# A nanobody over an exposed phenylalanine

The feature to notice first on this target is a phenylalanine in a loop, its greasy ring offered to the binder instead of buried in the target's own core. Around it lie a neighboring histidine, a few strand residues and several acidic side chains, so the site mixes oily surface with charge. The target is a CDP-alcohol phosphatidyltransferase from Collinsella, and the sequence used may be only one domain of it. The binder is a nanobody, a single antibody domain that makes contact mostly through three loops, CDR1 to CDR3.

All structures and binding outcomes described here are computed by a structure prediction model, not measured.

Target sequence: MFQAGDVVETDFEGFLKLLRSKTRAFVSINDHEYYITHTDGYWRVQDCEALNDKGHFTDCSELVNTICEVVELPWIAGKSLHDSFSGATVYEAVAA

Starting nanobody sequence: EVQLVESGGGLVQAGGSLRLSCVASGIIVSRSFLAWYRQPPGNERDWVATIFKTNLWYADSVKGRFTVSRDNAKNTLYLQMNSLEPEDTATYYCWDYFNNIWGQGTLVTVSS

Numbering runs sequentially along each chain and does not follow an antibody scheme. The phenylalanine is target F57. In the starting model, binder F33 (CDR1), F52 (CDR2), and Y97 and F98 (CDR3) all touch it. Binder R31 forms a salt bridge with target D6, while binder W47 and W57 cover the loop around target L51. Each variant is compared with the working design, which changes only when predicted binding improves.

## CDR3 against the strands

The first variant is F98Y. In the working design, binder F98 lies against target F26 and Y35, on the strands, and against F57. Predicted binding is sharply reduced, and the model finds no placement it can trust. Tyrosine is nearly the same size as phenylalanine, so the likely problem is its added polar hydroxyl in an oily pocket.

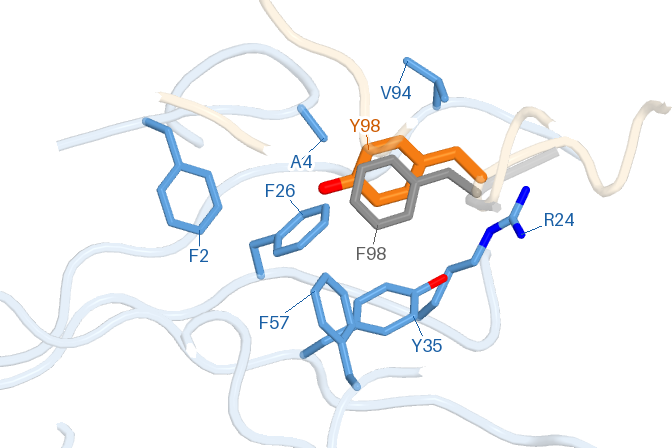
Close-up of F98Y laid onto the earlier design's pose, with the old side chain gray, the new one orange and target residues including F26, Y35 and F57 blue. Each close-up shows one of several predicted models, with close polar atoms joined by dashes; only those that persist from model to model count as bonds in the text.

F98W puts a larger aromatic ring in the same place, against the same three target residues. Predicted binding is again sharply reduced, with no reliable pose. The extra bulk of tryptophan probably does not fit where phenylalanine does.

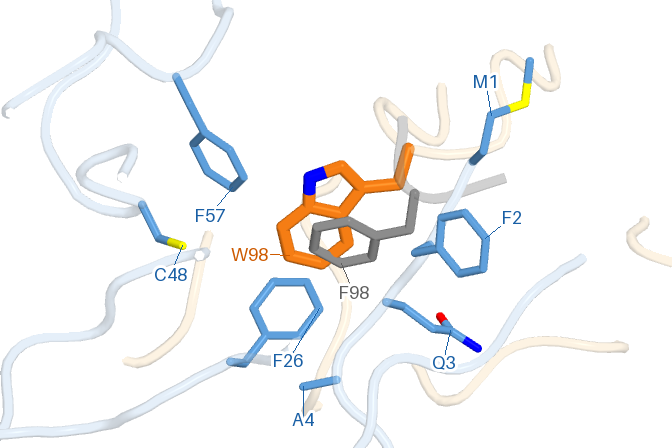
Close-up of F98W with target residues including F2, F26 and F57.

F98L keeps the position hydrophobic but gives up the ring. Predicted binding is unchanged, so F98 stays in the working design. The leucine touches target F2, Q3, F26 and Y35, and its backbone hydrogen-bonds to R24, while the F57 contact disappears. These gains and losses may roughly cancel.

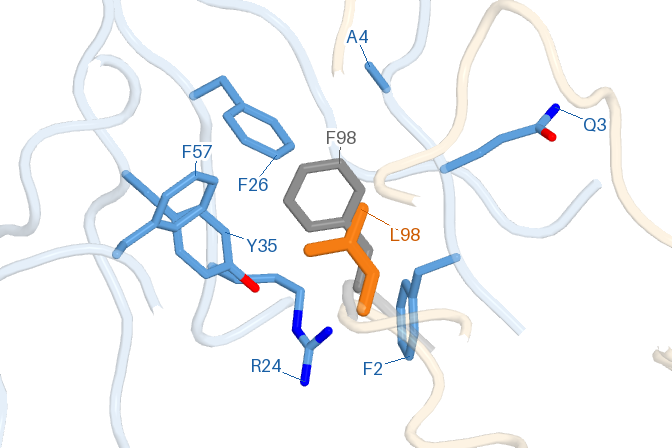
Close-up of F98L with target residues including F2, R24, F26 and Y35.

Next door, Y97V replaces a tyrosine that hydrogen-bonds to target Q46 and rests on H56 and F57. Predicted binding is sharply reduced, and no dependable pose emerges. Valine has neither a hydroxyl to reach Q46 nor a ring to cover the two aromatic residues, which plausibly accounts for the loss.

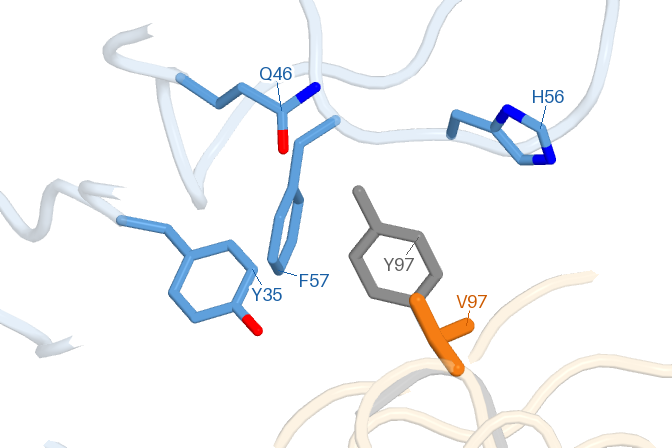
Close-up of Y97V laid onto the earlier design's pose, with target residues Y35, Q46, H56 and F57.

## CDR2 and CDR1 around the L51 loop

N55H falls at the edge of CDR2, where binder N55 makes only slight contact with target C48 and E49. Predicted binding is reduced, though not drastically. The histidine actually gains a firmer contact with E49, so the contacts do not explain the decline.

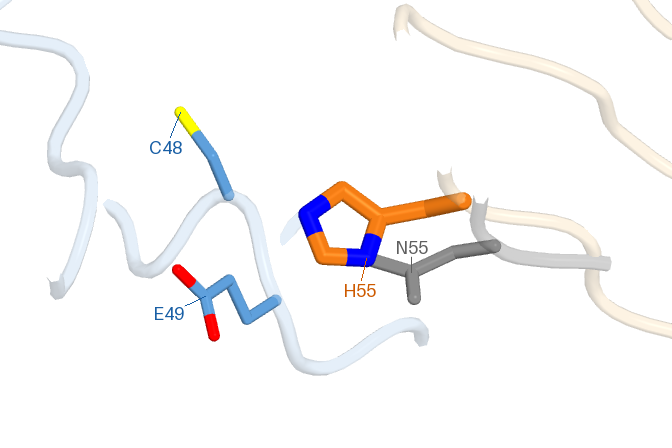
Close-up of N55H with target residues C48 and E49.

T50F exchanges a small CDR2 side chain, which sits against target L51, for a large aromatic one. Predicted binding drops sharply, and the interface is no longer modelled with confidence. The simplest inference is crowding: threonine leaves room that a phenyl ring would have to take.

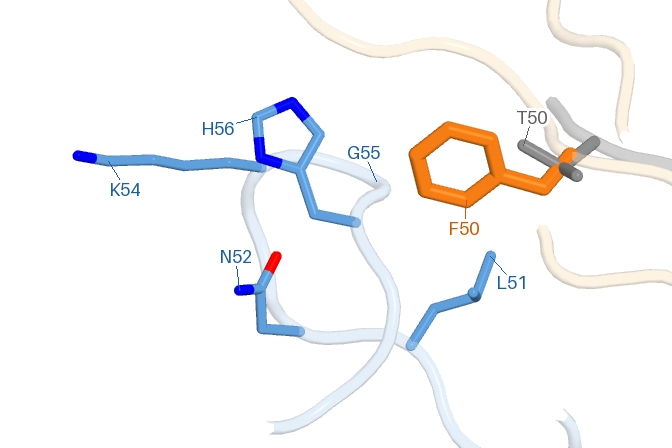
Close-up of T50F laid onto the earlier design's pose, with target residues including L51, K54 and H56.

F33I changes the CDR1 residue that touches target L51 and F57. Predicted binding is unchanged, and F33 is kept. The isoleucine holds F57 but loses L51, and binder F52 lets go of F57. In exchange, binder W47 reaches D53, N55 hydrogen-bonds to E49, and the Y97 side chain bonds to the backbone of F57. Those new contacts may offset the lost ones.

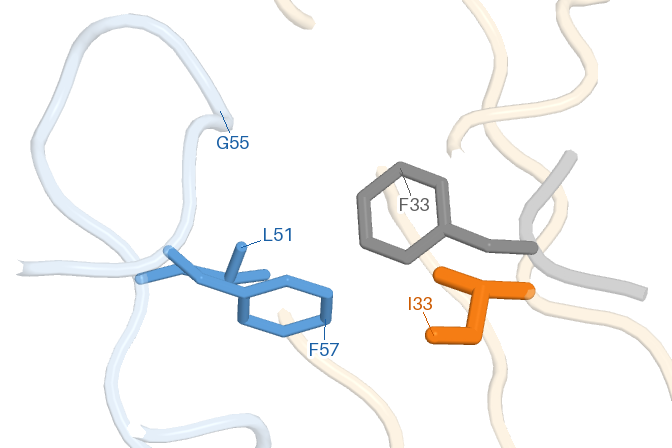
Close-up of F33I with target residues L51, G55 and F57.

F33W goes the other way in size at this position, over the same L51 and F57. Predicted binding is sharply reduced, and the model commits to no pose. Since both phenylalanine and the smaller isoleucine are tolerated, tryptophan's bulk is the likely obstacle.

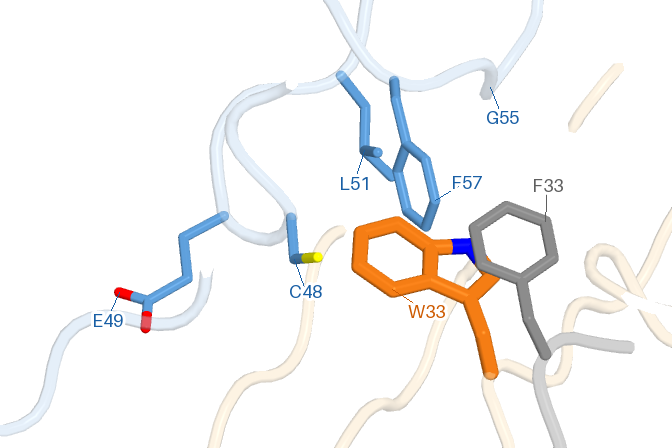
Close-up of F33W with target residues including L51, G55 and F57.

## The end of CDR3

F98G strips the side chain from the position that covers target F26, Y35 and F57. Predicted binding is sharply reduced, with no credible placement. Glycine has nothing to lay on these aromatic residues, and it also makes the loop more flexible; either could contribute.

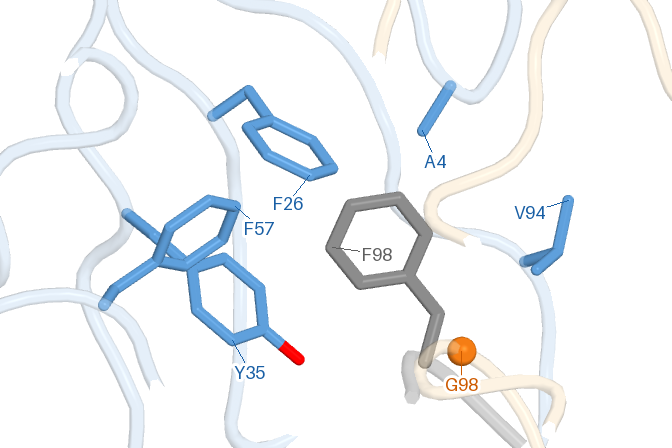
Close-up of F98G laid onto the earlier design's pose, with target residues including F26, Y35 and F57.

N99W alters the neighboring residue, an asparagine with no steady contact to the target. Predicted binding is sharply reduced, and the modelled interface becomes unreliable. With no contact to lose, the contact record cannot explain this, though a large ring might disturb the end of the loop.

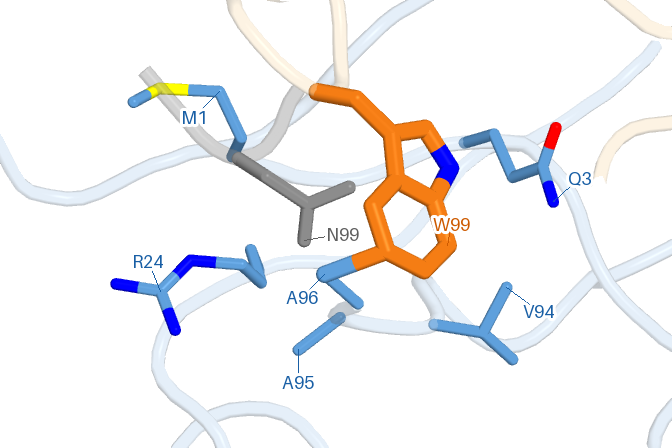
Close-up of N99W with target residues including Q3, R24 and V94.

F98V places a small, branched hydrophobic side chain against F26, Y35 and F57. Predicted binding is improved, and V98 enters the working design. The valine keeps F26 and Y35, adds A93 and gives up F57, while its backbone hydrogen-bonds to R24. Leucine made that same backbone bond without a gain, so the bond alone is not the answer; valine's compact shape may suit the pocket better.

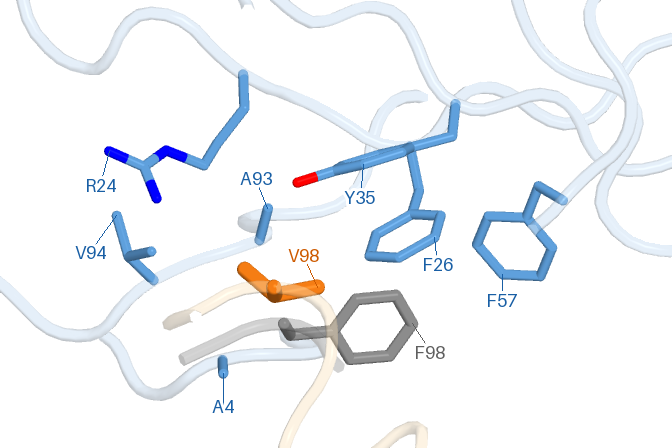
Close-up of F98V with target residues including R24, F26, Y35 and A93.

## The middle of CDR2

F52Y adds a hydroxyl to a ring that, in the working design, touches target F26, C48 and F57. Predicted binding is improved, and Y52 is carried forward alongside V98. The tyrosine hydrogen-bonds to E33 and also lies against it, keeping F57 but losing F26 and C48. A polar group that can pair with an acidic strand residue is a plausible source of the gain.

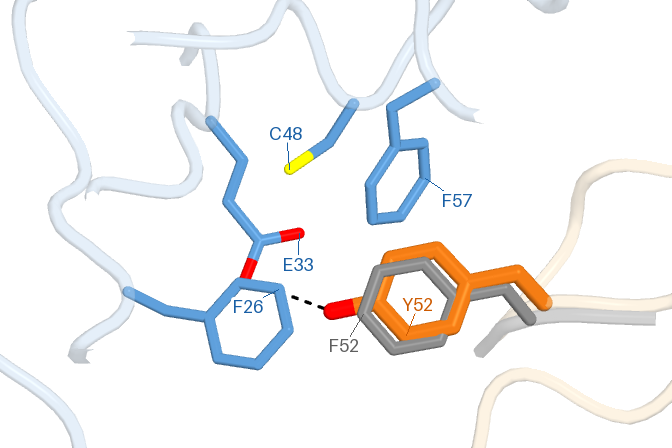
Close-up of F52Y with target residues F26, E33, C48 and F57.

Y52V removes both the ring and the hydroxyl that now engage E33 and F57. Predicted binding is sharply reduced, and the pose loses its credibility. The hydroxyl cannot be the whole story, because phenylalanine served here before; losing the broad aromatic surface probably matters as well.

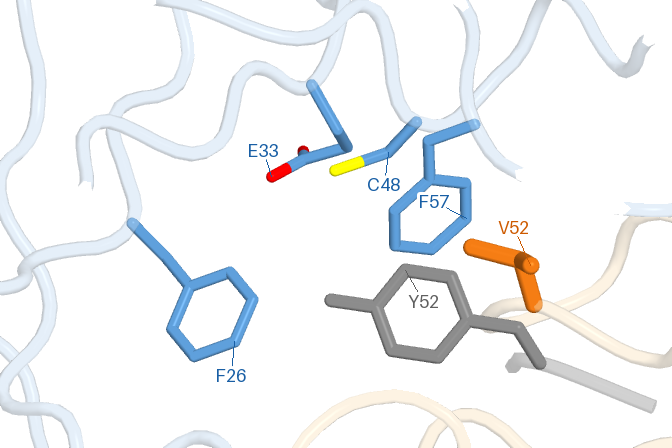
Close-up of Y52V with target residues F26, E33, C48 and F57.

## Y97 and the edge of CDR2

Y97W is set against a tyrosine that now touches target Y35 as well as H56 and F57, and still hydrogen-bonds to Q46. Predicted binding is sharply reduced, without a trustworthy pose. Tryptophan is aromatic too, so a ring by itself is not enough; its different size and missing hydroxyl are the likely faults.

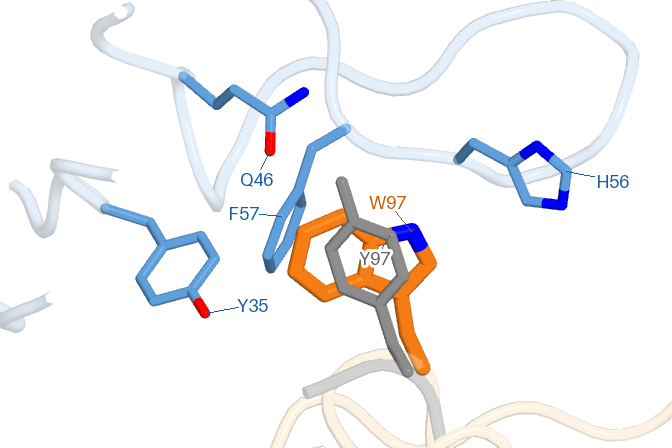
Close-up of Y97W with target residues Y35, Q46, H56 and F57.

Y97M substitutes a long, flexible, uncharged side chain for that same tyrosine. Predicted binding is reduced, but less severely than with tryptophan. Methionine still covers Y35 and F57, yet the links to H56 and Q46 are gone, and binder R31 loses a hydrogen bond to the backbone of A4. Keeping part of the oily contact may soften the loss.

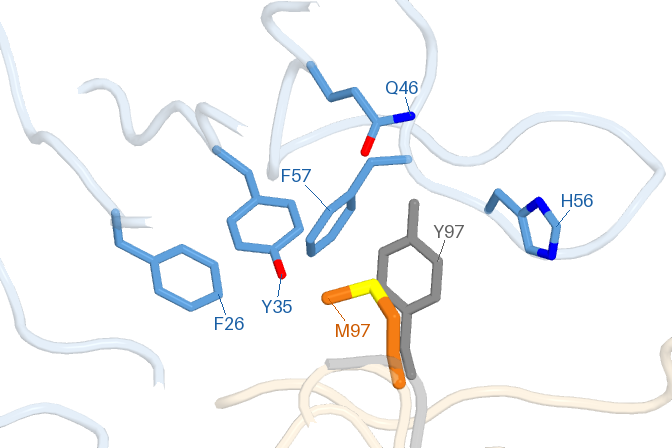
Close-up of Y97M with target residues including Y35, Q46, H56 and F57.

N55V returns to the edge of CDR2, where asparagine lightly touches C48 and E49. Predicted binding is reduced. Valine makes no steady contact, and the nearby binder W57 loses its hold on E49. A hydrophobic side chain has little to offer beside an acidic residue, which may be part of the reason.

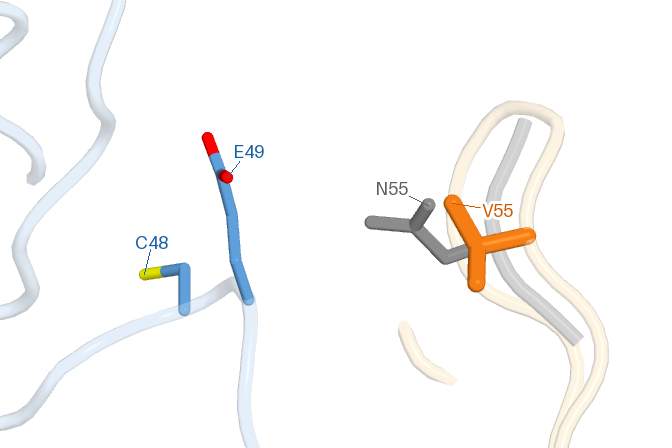
Close-up of N55V with target residues C48 and E49.

## Around F57 and H56

F33V shortens the CDR1 side chain that covers L51 and F57, now in a design that already carries V98 and Y52. Predicted binding is improved, and V33 joins the working design. Valine keeps F57 and drops L51; binder Y52 also loses F57. Meanwhile W47 reaches D53, and the Y97 side chain hydrogen-bonds to the backbone of F57. A smaller residue may let these neighbors settle closer, although isoleucine brought similar contacts to the starting design without any gain.

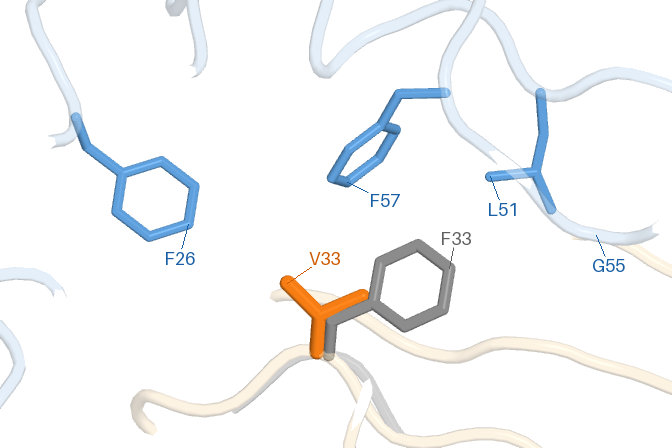
Close-up of F33V with target residues F26, L51, G55 and F57.

W95I replaces the CDR3 tryptophan that lies on target H56. Predicted binding is reduced. Isoleucine makes no steady contact with the target, so the loss of a broad aromatic surface over the histidine is a reasonable explanation.

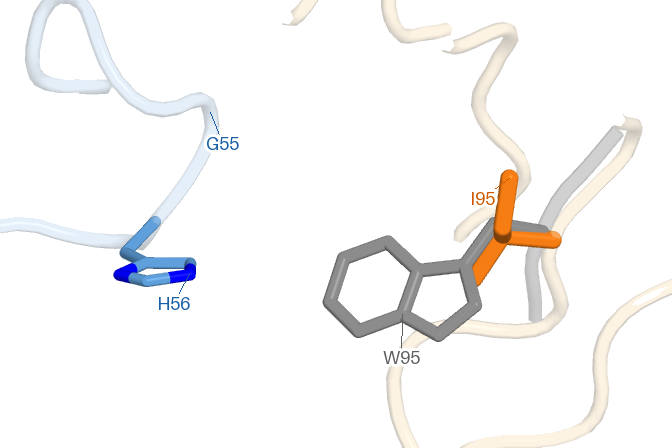
Close-up of W95I with target residues G55 and H56.

Y97I removes the tyrosine that touches Y35, H56 and F57 and hydrogen-bonds to both Q46 and the backbone of F57. Predicted binding is sharply reduced, and no firm pose is found. Isoleucine is hydrophobic but can form neither side-chain hydrogen bond, which fits the loss.

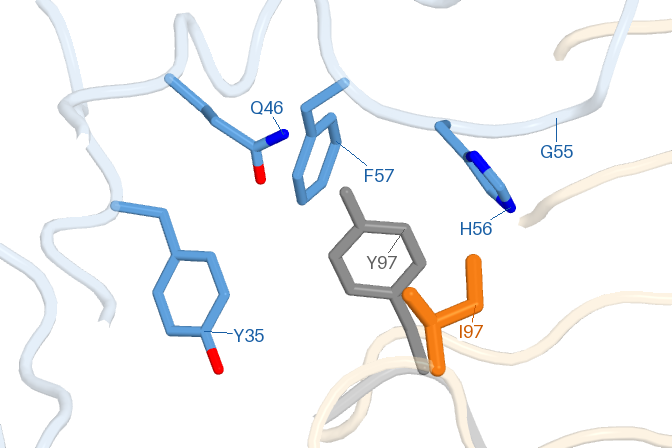
Close-up of Y97I laid onto the earlier design's pose, with target residues including Y35, Q46, H56 and F57.

## The resulting interface

The best design carries F33V, F52Y and F98V. Its predicted binding is far better than that of the starting nanobody, and its interface is modelled with confidence.

Final nanobody sequence: EVQLVESGGGLVQAGGSLRLSCVASGIIVSRSVLAWYRQPPGNERDWVATIYKTNLWYADSVKGRFTVSRDNAKNTLYLQMNSLEPEDTATYYCWDYVNNIWGQGTLVTVSS

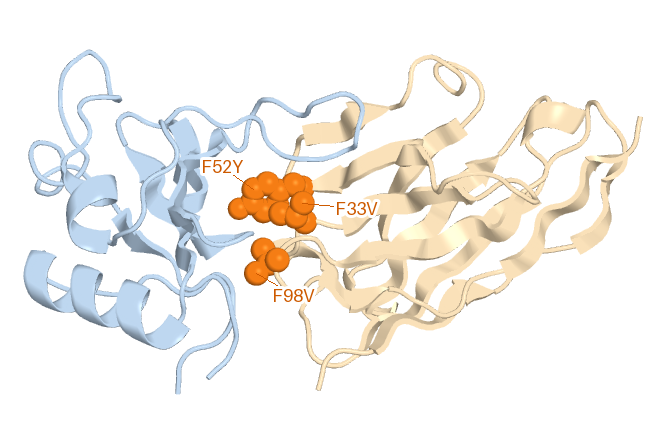
The whole final complex, with the target pale blue, the binder pale orange and the side chains that differ from the start shown as orange spheres.

## What this target wants from a binder

The predictions favor a tyrosine at binder position 97, where it covers Y35, H56 and F57 and hydrogen-bonds to Q46. All four replacements tried there reduce predicted binding, including another aromatic and three hydrophobic side chains. Position 52 also favors tyrosine, which pairs with E33; phenylalanine is a workable second choice, and valine is not.

Position 98, facing F26 and Y35, favors a compact hydrophobic side chain. Valine does best, leucine and phenylalanine are about level, and glycine, tyrosine and tryptophan are best avoided. Position 33, against F57, likewise favors valine and disfavors tryptophan. Isoleucine merely matched phenylalanine there, but in an earlier design, so the comparison with valine is not clean.

At position 95, tryptophan over H56 is favored over isoleucine, the only alternative tried. Threonine at 50 and asparagine at 99 should not give way to large aromatics, and asparagine at 55 is preferred to histidine or valine for reasons the contacts only partly show.

Charge probably helps at the rim. In the final model, binder R31 pairs with D6 and K53 with E33, while W47 and W57 cover the L51 loop. None of these four was varied, so their importance is inferred from contacts alone. Overall, the predictions favor keeping the polar tyrosines and the charged rim, and fitting small hydrophobic side chains where space is tight.